The starting design is a nanobody that sits against a VRR-NUC domain-containing protein, mainly by way of its CDR3 loop. All the structures and binding effects described here come from prediction rather than measurement.

The target sequence is: MTLEQKIQNDIMVAMARHGCTVFRSNAGTVQTKFGTVIKLAPKGWPDITGFRHSDGKIILIEVKNETGKLRKDQIKFQKFIENKPVLYGVCRSVEDAIGLIESN

The starting nanobody is: DVQLVESGGGLVQPGGSLRLSCAASESFFKNKNLAWYRQGPGEQRELVAVIRLSGRTSYADSVKGRFTISRDNAKNMVYLLMSNLRPEDTAVYYCNRLYLDPWGQGTQVTVSS

Structure prediction before any mutation:
């Protein structure tokens, strides 16, 4: 398990305990063993998607370790989403994620 | 093309004061909640102060009553006035939009006699 996967798992547990429903989101495409191509979330879509129970606001969390950098598609997504009425953030710890949902 | 420039750090004695400044382009700061964070040696970056579009401010418990965040929208500046500094305030201080990337280089604050 990578450090980012551990941080992501911990954030998801914390979100569930703080009045949110969240799930892991996968971006890009997958190919089934029968050759079918299935489109997932758009490129750059964050690692965690969900909503806050109190008001229904969409939660979008990109998970990085301390030194991790956004890829080009993630930078493009951030610029697109940062002015939308959703709870978006780049989180490097459980504390970041809790702060995101409590301060907005 | 994003440039965050933190400044105003330095060496100060316990009980002293410093005023940190942060500049960025209008497009980077406009219509954003802004924050100061800090990172001490071997520690994770922690949120220190927030100033929202509404003007509402909030502070970490460890700095409440000693630090003041403010912003100047006309100059695209955010400030952190630090008073009654303690050795535990020693850290690299960063400004940013709340929970967004990328980060500047920060400005070092060292509180030591």
């Amino acid at each position: 398990m990578t450090l980012e996967q551990k941080i992501q798992n911990d954030i998801m547990v914390a979100m569930a305990r703080h009045g949110c429903t969240v799930f892991r989101s996968n971006a890009g495409t997958v190919q089934t063993k029968f050759g079918t191509v299935i489109k997932l979330a758009p490129k750059g879509w964050p690692d965690i998607t969900g909503f806050r129970h109190s008001d229904g606001k969409i939660i979008l969390i990109e998970v990085k370790n301390e030194t991790g950098k956004l890829r080009k598609d993630q930078i493009k997504f951030q610029k697109f989403i940062e002015n939308k009425p959703v709870l978006y953030g780049v989180c490097r710890s459980v504390e970041d994620a809790i702060g995101l949902i409590e301060s907005n | 093309d994003v440039q965050l420039v933190e400044s105003g750090g330095g060496l100060v004695q316990p009980g002293g004061s410093l005023r940190l400044s942060c500049a960025a382009s209008e497009s980077f700061f406009k219509n954003k909640n802004l924050a100061w964070y800090r990172q001490g040696p071997g520690e994770q970056r922690e949120l220190v102060a927030v100033i929202r579009l509404s003007g509402r401010t909030s502070y970490a418990d460890s700095v409440k009553g000693r630090f003041t965040i403010s912003r100047d929208n006309a100059k695209n500046m955010v400030y952190l006035l630090m008073s009654n500094l303690r050795p535990e305030d020693t850290a690299v201080y960063y400004c940013n939009r709340l929970y967004l990337d990328p980060w500047g280089q920060g400005t070092q604050v060292t509180v030591s006699s």

Numbering runs sequentially along each chain, without an antibody scheme. In CDR3, Y99 makes a backbone-to-backbone hydrogen bond with the target's strand residue V90 and rests on the helical residues D96, G99 and L100. The nanobody's own L100 lies against the target's Q78 and Y88. Its D101 contacts the target's L70 and V90, hydrogen-bonds to Q78 through backbone, and forms a salt bridge with R92.

The target's E82 pairs with two positive nanobody residues, R97 of CDR3 and K32 of CDR1, and K32 also hydrogen-bonds to the target's N83. From the framework, Q39 hydrogen-bonds to the target's E66, while R45 sits near the like charge of the target's R92. Every swap is in the nanobody, and each variant is built on and compared with the best design so far.

The first variant combines K32R, L100P and D101F, and it is predicted to bind more weakly. It cannot be placed reliably on the target, so only the old contacts can guide us. Phenylalanine has no charge to offer the target's R92, proline constrains the loop beside Q78 and Y88, and arginine changes the group presented to E82. Any of these could be responsible.

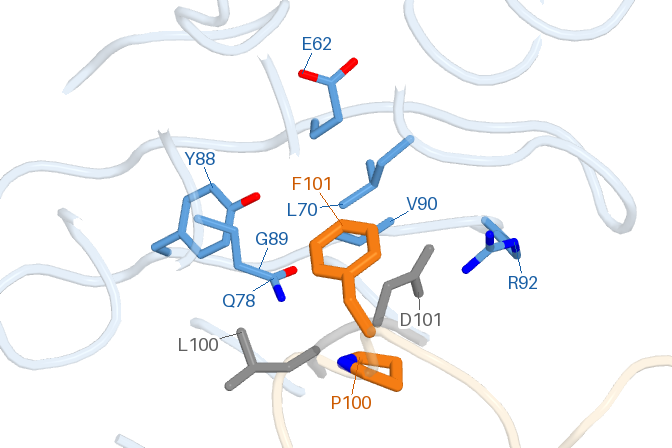
D101F and L100P are laid onto the earlier pose near target Q78, Y88, V90 and R92, with old side chains gray, new ones orange and target residues blue. Throughout, dashed lines are the polar contacts of just the one model drawn; the description keeps to bonds found in a majority of the models.

With K32N, L98F and D101N together, predicted binding is reduced, and the model again finds no dependable pose. Residue 98 of CDR3 only grazes the target's S103 before the swap. The two asparagines remove the charges that pair with the target's E82 and R92, a plausible cost, though the three effects cannot be separated.

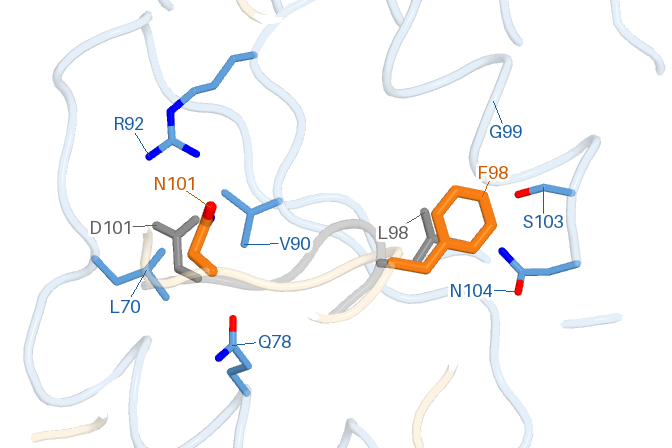
D101N and L98F are laid onto the earlier pose, with target Q78, V90, R92, S103 and N104.

Next come L34I, S54D and L98F, and the predicted effect is strongly positive. Residues 34 in CDR1 and 54 in CDR2 make no lasting contact with the target, before or after. At 98, however, a glancing touch becomes an aromatic ring lying against the target's L100, S103 and N104, around the end of a helix.

The framework contacts change too. Q44 settles against the target's S93 and R45 gains a salt bridge with D96, while Q39 loses its bond to E66 and E46 comes near the like-charged E95. The broader surface of the ring is an appealing explanation, but no swap is isolated here. All three are carried forward.

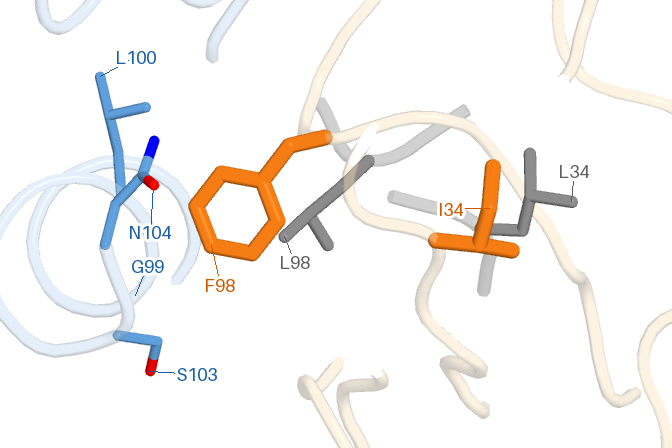
L98F and L34I are shown with target G99, L100, S103 and N104.

N33D, on its own, is expected to help. This CDR1 residue just brushes the target's N104, whether it is asparagine or aspartate. The swap adds a negative charge with almost the same shape, and the contacts do not explain the gain. D33 joins the best design so far.

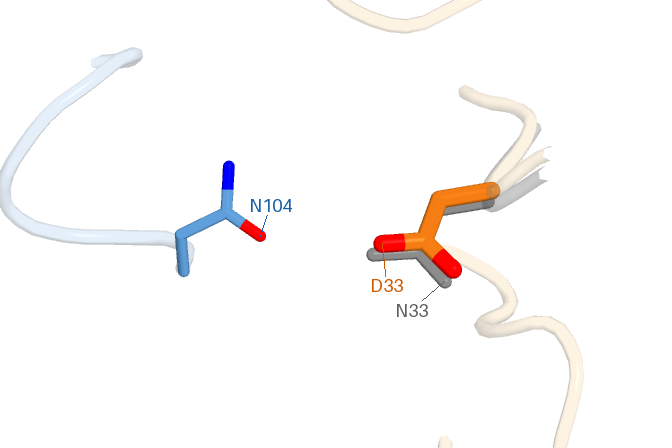
N33D is shown beside target N104.

A variant with K32S, R52T and F98I is predicted to bind much more weakly. Its placement is uncertain, and three sets of contacts are at stake. Serine cannot replace the salt bridge from K32 to the target's E82. Threonine is much shorter than R52, which reaches from CDR2 to hydrogen-bond with the backbone of the target's S103 and with N104. Isoleucine lacks the flat face that F98 presents to the same region.

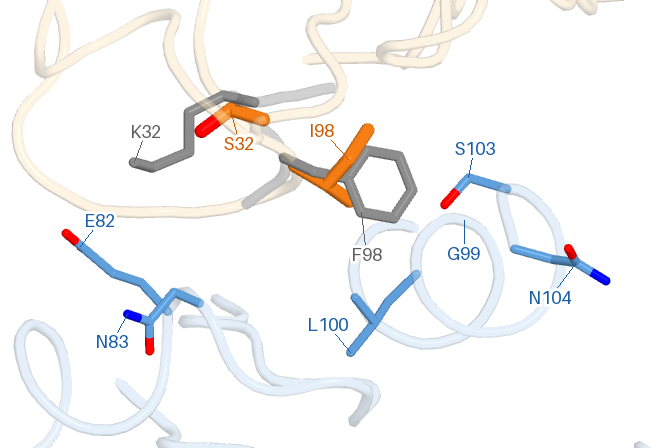
F98I and K32S are shown with target E82, N83, L100, S103 and N104.

After V50T, predicted binding is essentially unchanged. Threonine is about the size of valine, and both make only marginal contact from CDR2 to the target's S103. Elsewhere, F98 loses contact with the target's L100, and the nanobody's L100 loses a contact it has by now with the target's E82. This edge position seems to tolerate a hydroxyl without profiting from it, and valine stays.

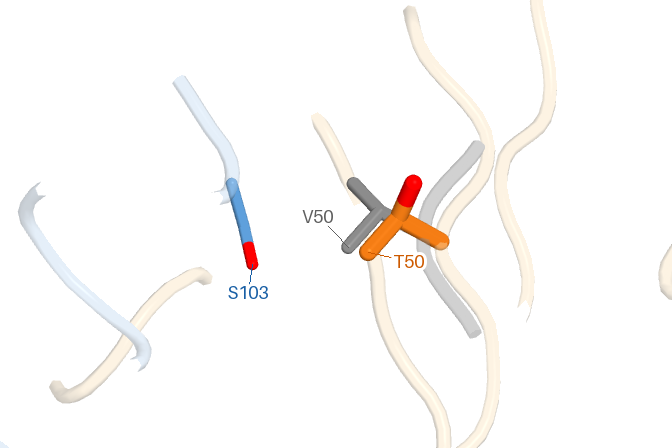
V50T is shown next to target S103.

K32N, now tested alone, is expected to hurt badly. The lysine lies against the target's E82, pairs with its charge and hydrogen-bonds to N83, whereas the asparagine variant has no trustworthy pose. A short, neutral amide cannot supply the same reach or charge, which suggests that this design leans on the lysine.

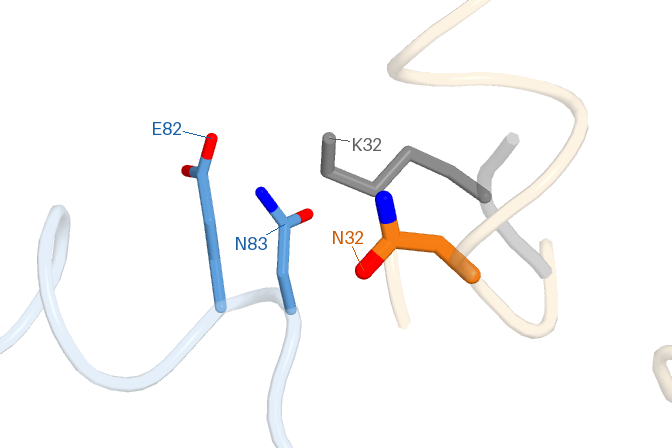
K32N is shown with target E82 and N83.

Y99W is far inferior by the score. The tyrosine sits over the target's D96, G99 and L100 while its backbone pairs with V90, and with tryptophan the complex is no longer modelled with confidence. A glycine in a helix leaves a shallow space where a ring can lie, and the larger indole may not fit there while that backbone bond is maintained.

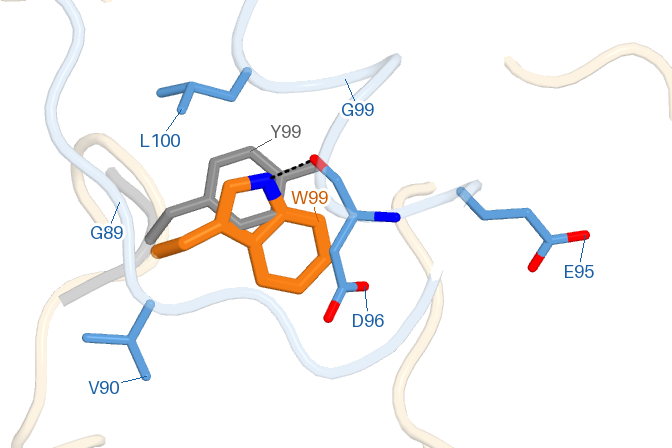
Y99W is shown with target V90, D96, G99 and L100.

Turning to CDR2, L53S gives a variant that is predicted to bind much more tightly. Neither leucine nor serine keeps a regular contact with the target, but the interface rearranges. R97 gains hydrogen bonds to the backbone of the target's E82 and to N83, and Y99 adds a contact with the target's G89. Meanwhile K32 gives up its packing and salt bridge with E82 and its hydrogen bond to N83.

The effect appears indirect, perhaps because a small polar residue lets the loops settle differently. It also shows that a design can lose a salt bridge and still be predicted to improve. S53 is carried forward.

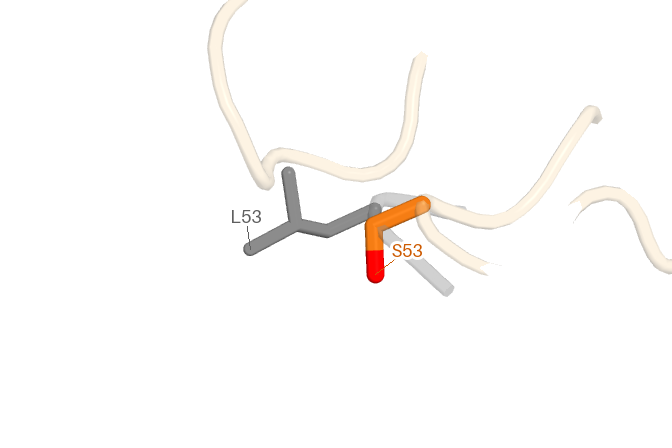
L53S is shown, with no target residue close enough to be drawn.

For F98N, the predicted effect is negative. In the best design so far, the ring rests against the target's S103 and N104. Asparagine hydrogen-bonds to both and also contacts the target's L100, so a simple inventory of contacts would favor it. Perhaps those bonds only replace bonds to water, while the ring buries a broad nonpolar surface.

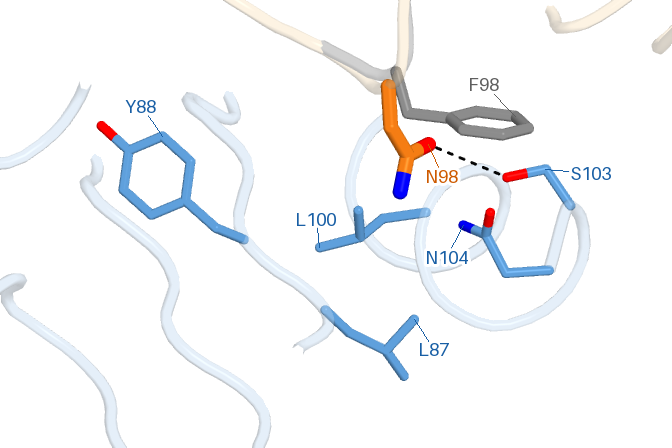
F98N is shown with target L100, S103 and N104.

The combination of R52K, R97W and L100T reduces predicted binding sharply and yields no reliable pose. Lysine keeps the charge at 52 but may not reproduce the bond to the backbone of the target's S103. Tryptophan replaces the flexible arginine that bonds to E82 and N83, and threonine offers less nonpolar surface to Q78, E82 and Y88. We cannot apportion the loss among them.

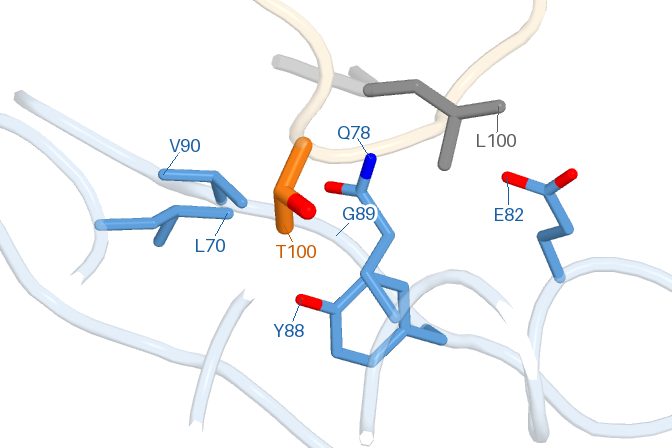
L100T is laid onto the earlier pose, near target Q78, E82 and Y88.

F98G is expected to hurt a great deal. With no side chain left to cover the target's S103 and N104, the nanobody's position becomes uncertain. Glycine also makes the backbone more flexible right beside Y99, so both lost packing and a looser loop may contribute.

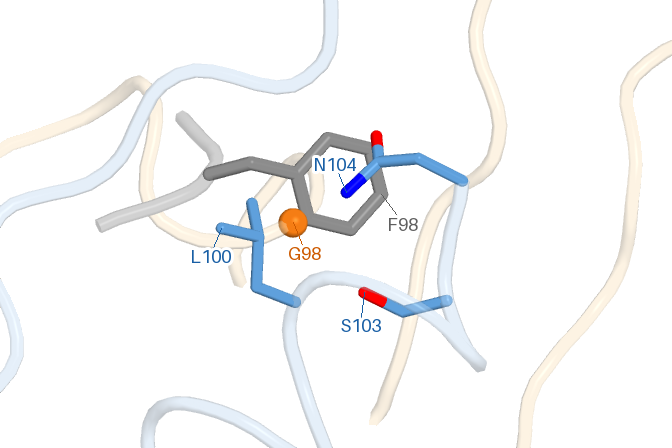
F98G is shown near target L100, S103 and N104.

Proline at the same position, F98P, is also far inferior by the score. Here the nanobody shifts, and residue 98 has no consistent contact with the target. In the framework, Q44 moves from the target's S93 to E66, R45 loses its salt bridge with D96, and L47 loses its contact with S103. The ring at 98 may therefore help seat the whole nanobody, although proline's restricted backbone could itself cause the shift.

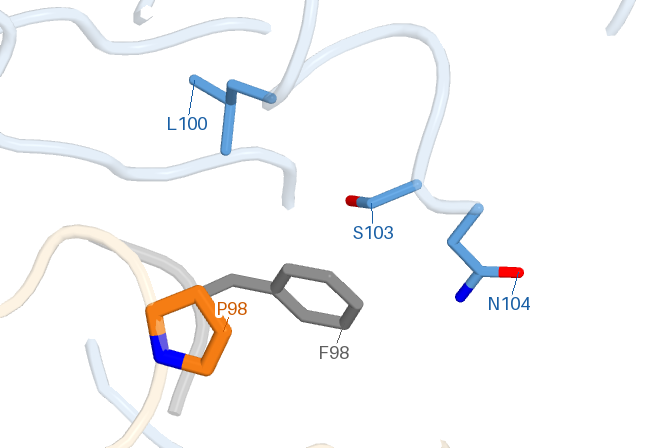
F98P is shown with target L100, S103 and N104.

With Y99N, the nanobody is predicted to bind far more weakly. No convincing pose emerges. Asparagine could in principle keep the backbone bond to the target's V90, but it has much less surface to spread across G89, D96, G99 and L100. Taken with the tryptophan result, this suggests a site that suits a ring of about tyrosine's size.

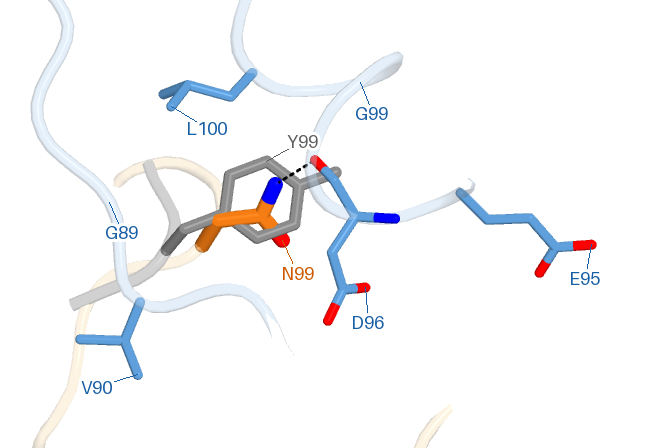
Y99N is shown with target G89, V90, D96, G99 and L100.

K32R, F98V and Y99D together have a strongly negative predicted effect, and the model cannot settle on a placement. By this stage K32 only skims the target's N83, so the CDR3 swaps are the likelier causes, though neither is isolated. Both aromatic rings disappear, and aspartate would bring a negative charge near the target's D96.

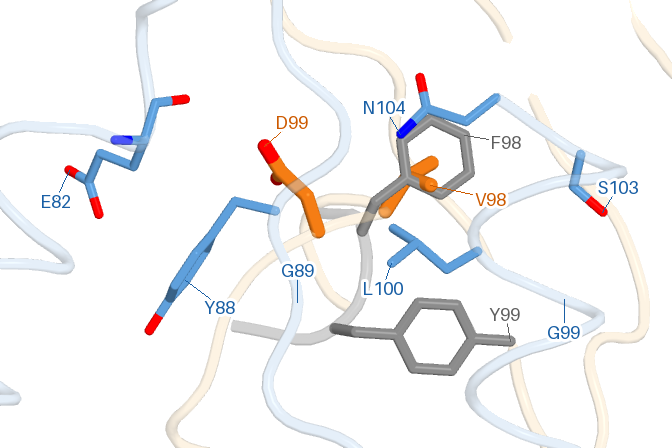
Y99D and F98V are laid onto the earlier pose, with target G89, G99, L100, S103 and N104.

Predicted binding is greatly reduced by K32I, Y99F and L100P, again without a credible pose. Isoleucine replaces a lysine at the fringe of the target's N83, and phenylalanine keeps the ring at 99 but drops its hydroxyl. Proline removes the leucine that lies on the target's Q78, E82 and Y88, and it may distort the backbone next to the bond with V90. That makes it a suspect, but only one of three.

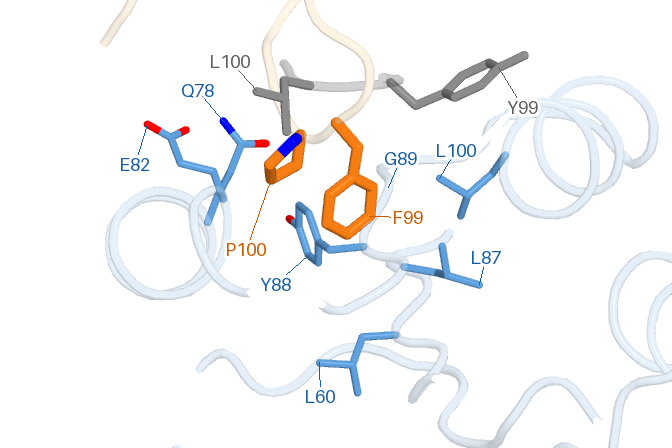
Y99F and L100P are laid onto the earlier pose, near target Q78, E82, Y88 and G89.

A variant carrying R52I, F98L and Y99F is expected to hurt binding considerably. F99 retains the tyrosine's contacts, including the backbone bond to the target's V90. I52, however, loses the hydrogen bond to the backbone of the target's S103 and hardly reaches that residue, while L98 touches S103 but no longer N104. The framework also loses its contacts from Q44 to S93, R45 to D96 and L47 to S103. This points toward positions 52 and 98, without clearing Y99F.

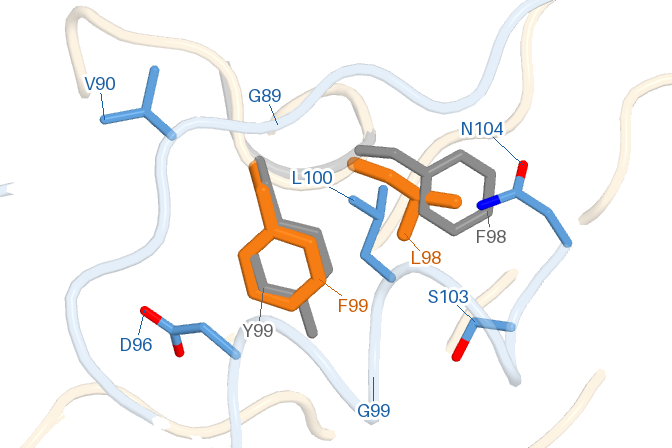
Y99F and F98L are shown with target V90, D96, G99, L100, S103 and N104.

The best design overall carries N33D, L34I, L53S, S54D and L98F. It is predicted to bind much more tightly than the starting nanobody, and its interface is modelled with confidence.

Its sequence is: DVQLVESGGGLVQPGGSLRLSCAASESFFKNKDIAWYRQGPGEQRELVAVIRSDGRTSYADSVKGRFTISRDNAKNMVYLLMSNLRPEDTAVYYCNRFYLDPWGQGTQVTVSS

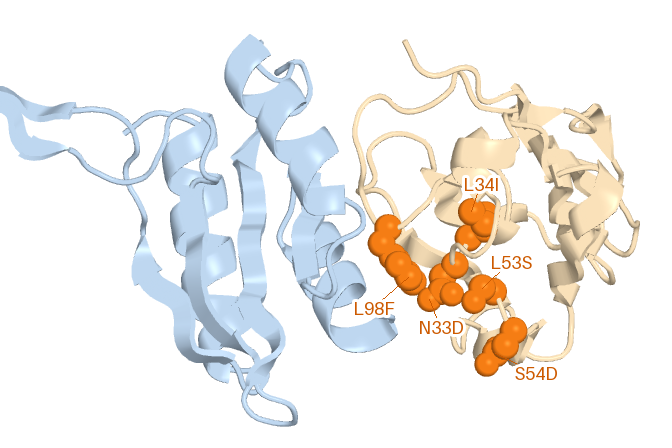
The whole final complex is shown with the target pale blue, the nanobody pale orange, and the side chains that differ from the start as orange spheres.

What the predictions favor against this target is a CDR3 with two neighboring aromatic rings. Phenylalanine at 98 covers the target's S103 and N104, and tyrosine at 99 lies across G89, D96, G99 and L100 while its backbone pairs with V90. Around them, the favored design keeps R97 bonding to the target's E82 and N83, a nonpolar L100 against Q78, E82 and Y88, and an acidic D101 facing R92. R52 reaches the backbone of the target's S103, and framework R45 pairs with D96. The case for these flanking residues rests on modelled contacts and, for all but R45, on combined swaps.

Away from the main contacts, the predictions favor aspartate at 33 and serine at 53, so a residue need not grip the target to matter. They argue against asparagine, glycine or proline at 98, against tryptophan or asparagine at 99, and against removing the charge at 32 while that lysine pairs with the target's E82. Above all, they favor keeping the fit of the two rings over trading one for extra hydrogen bonds.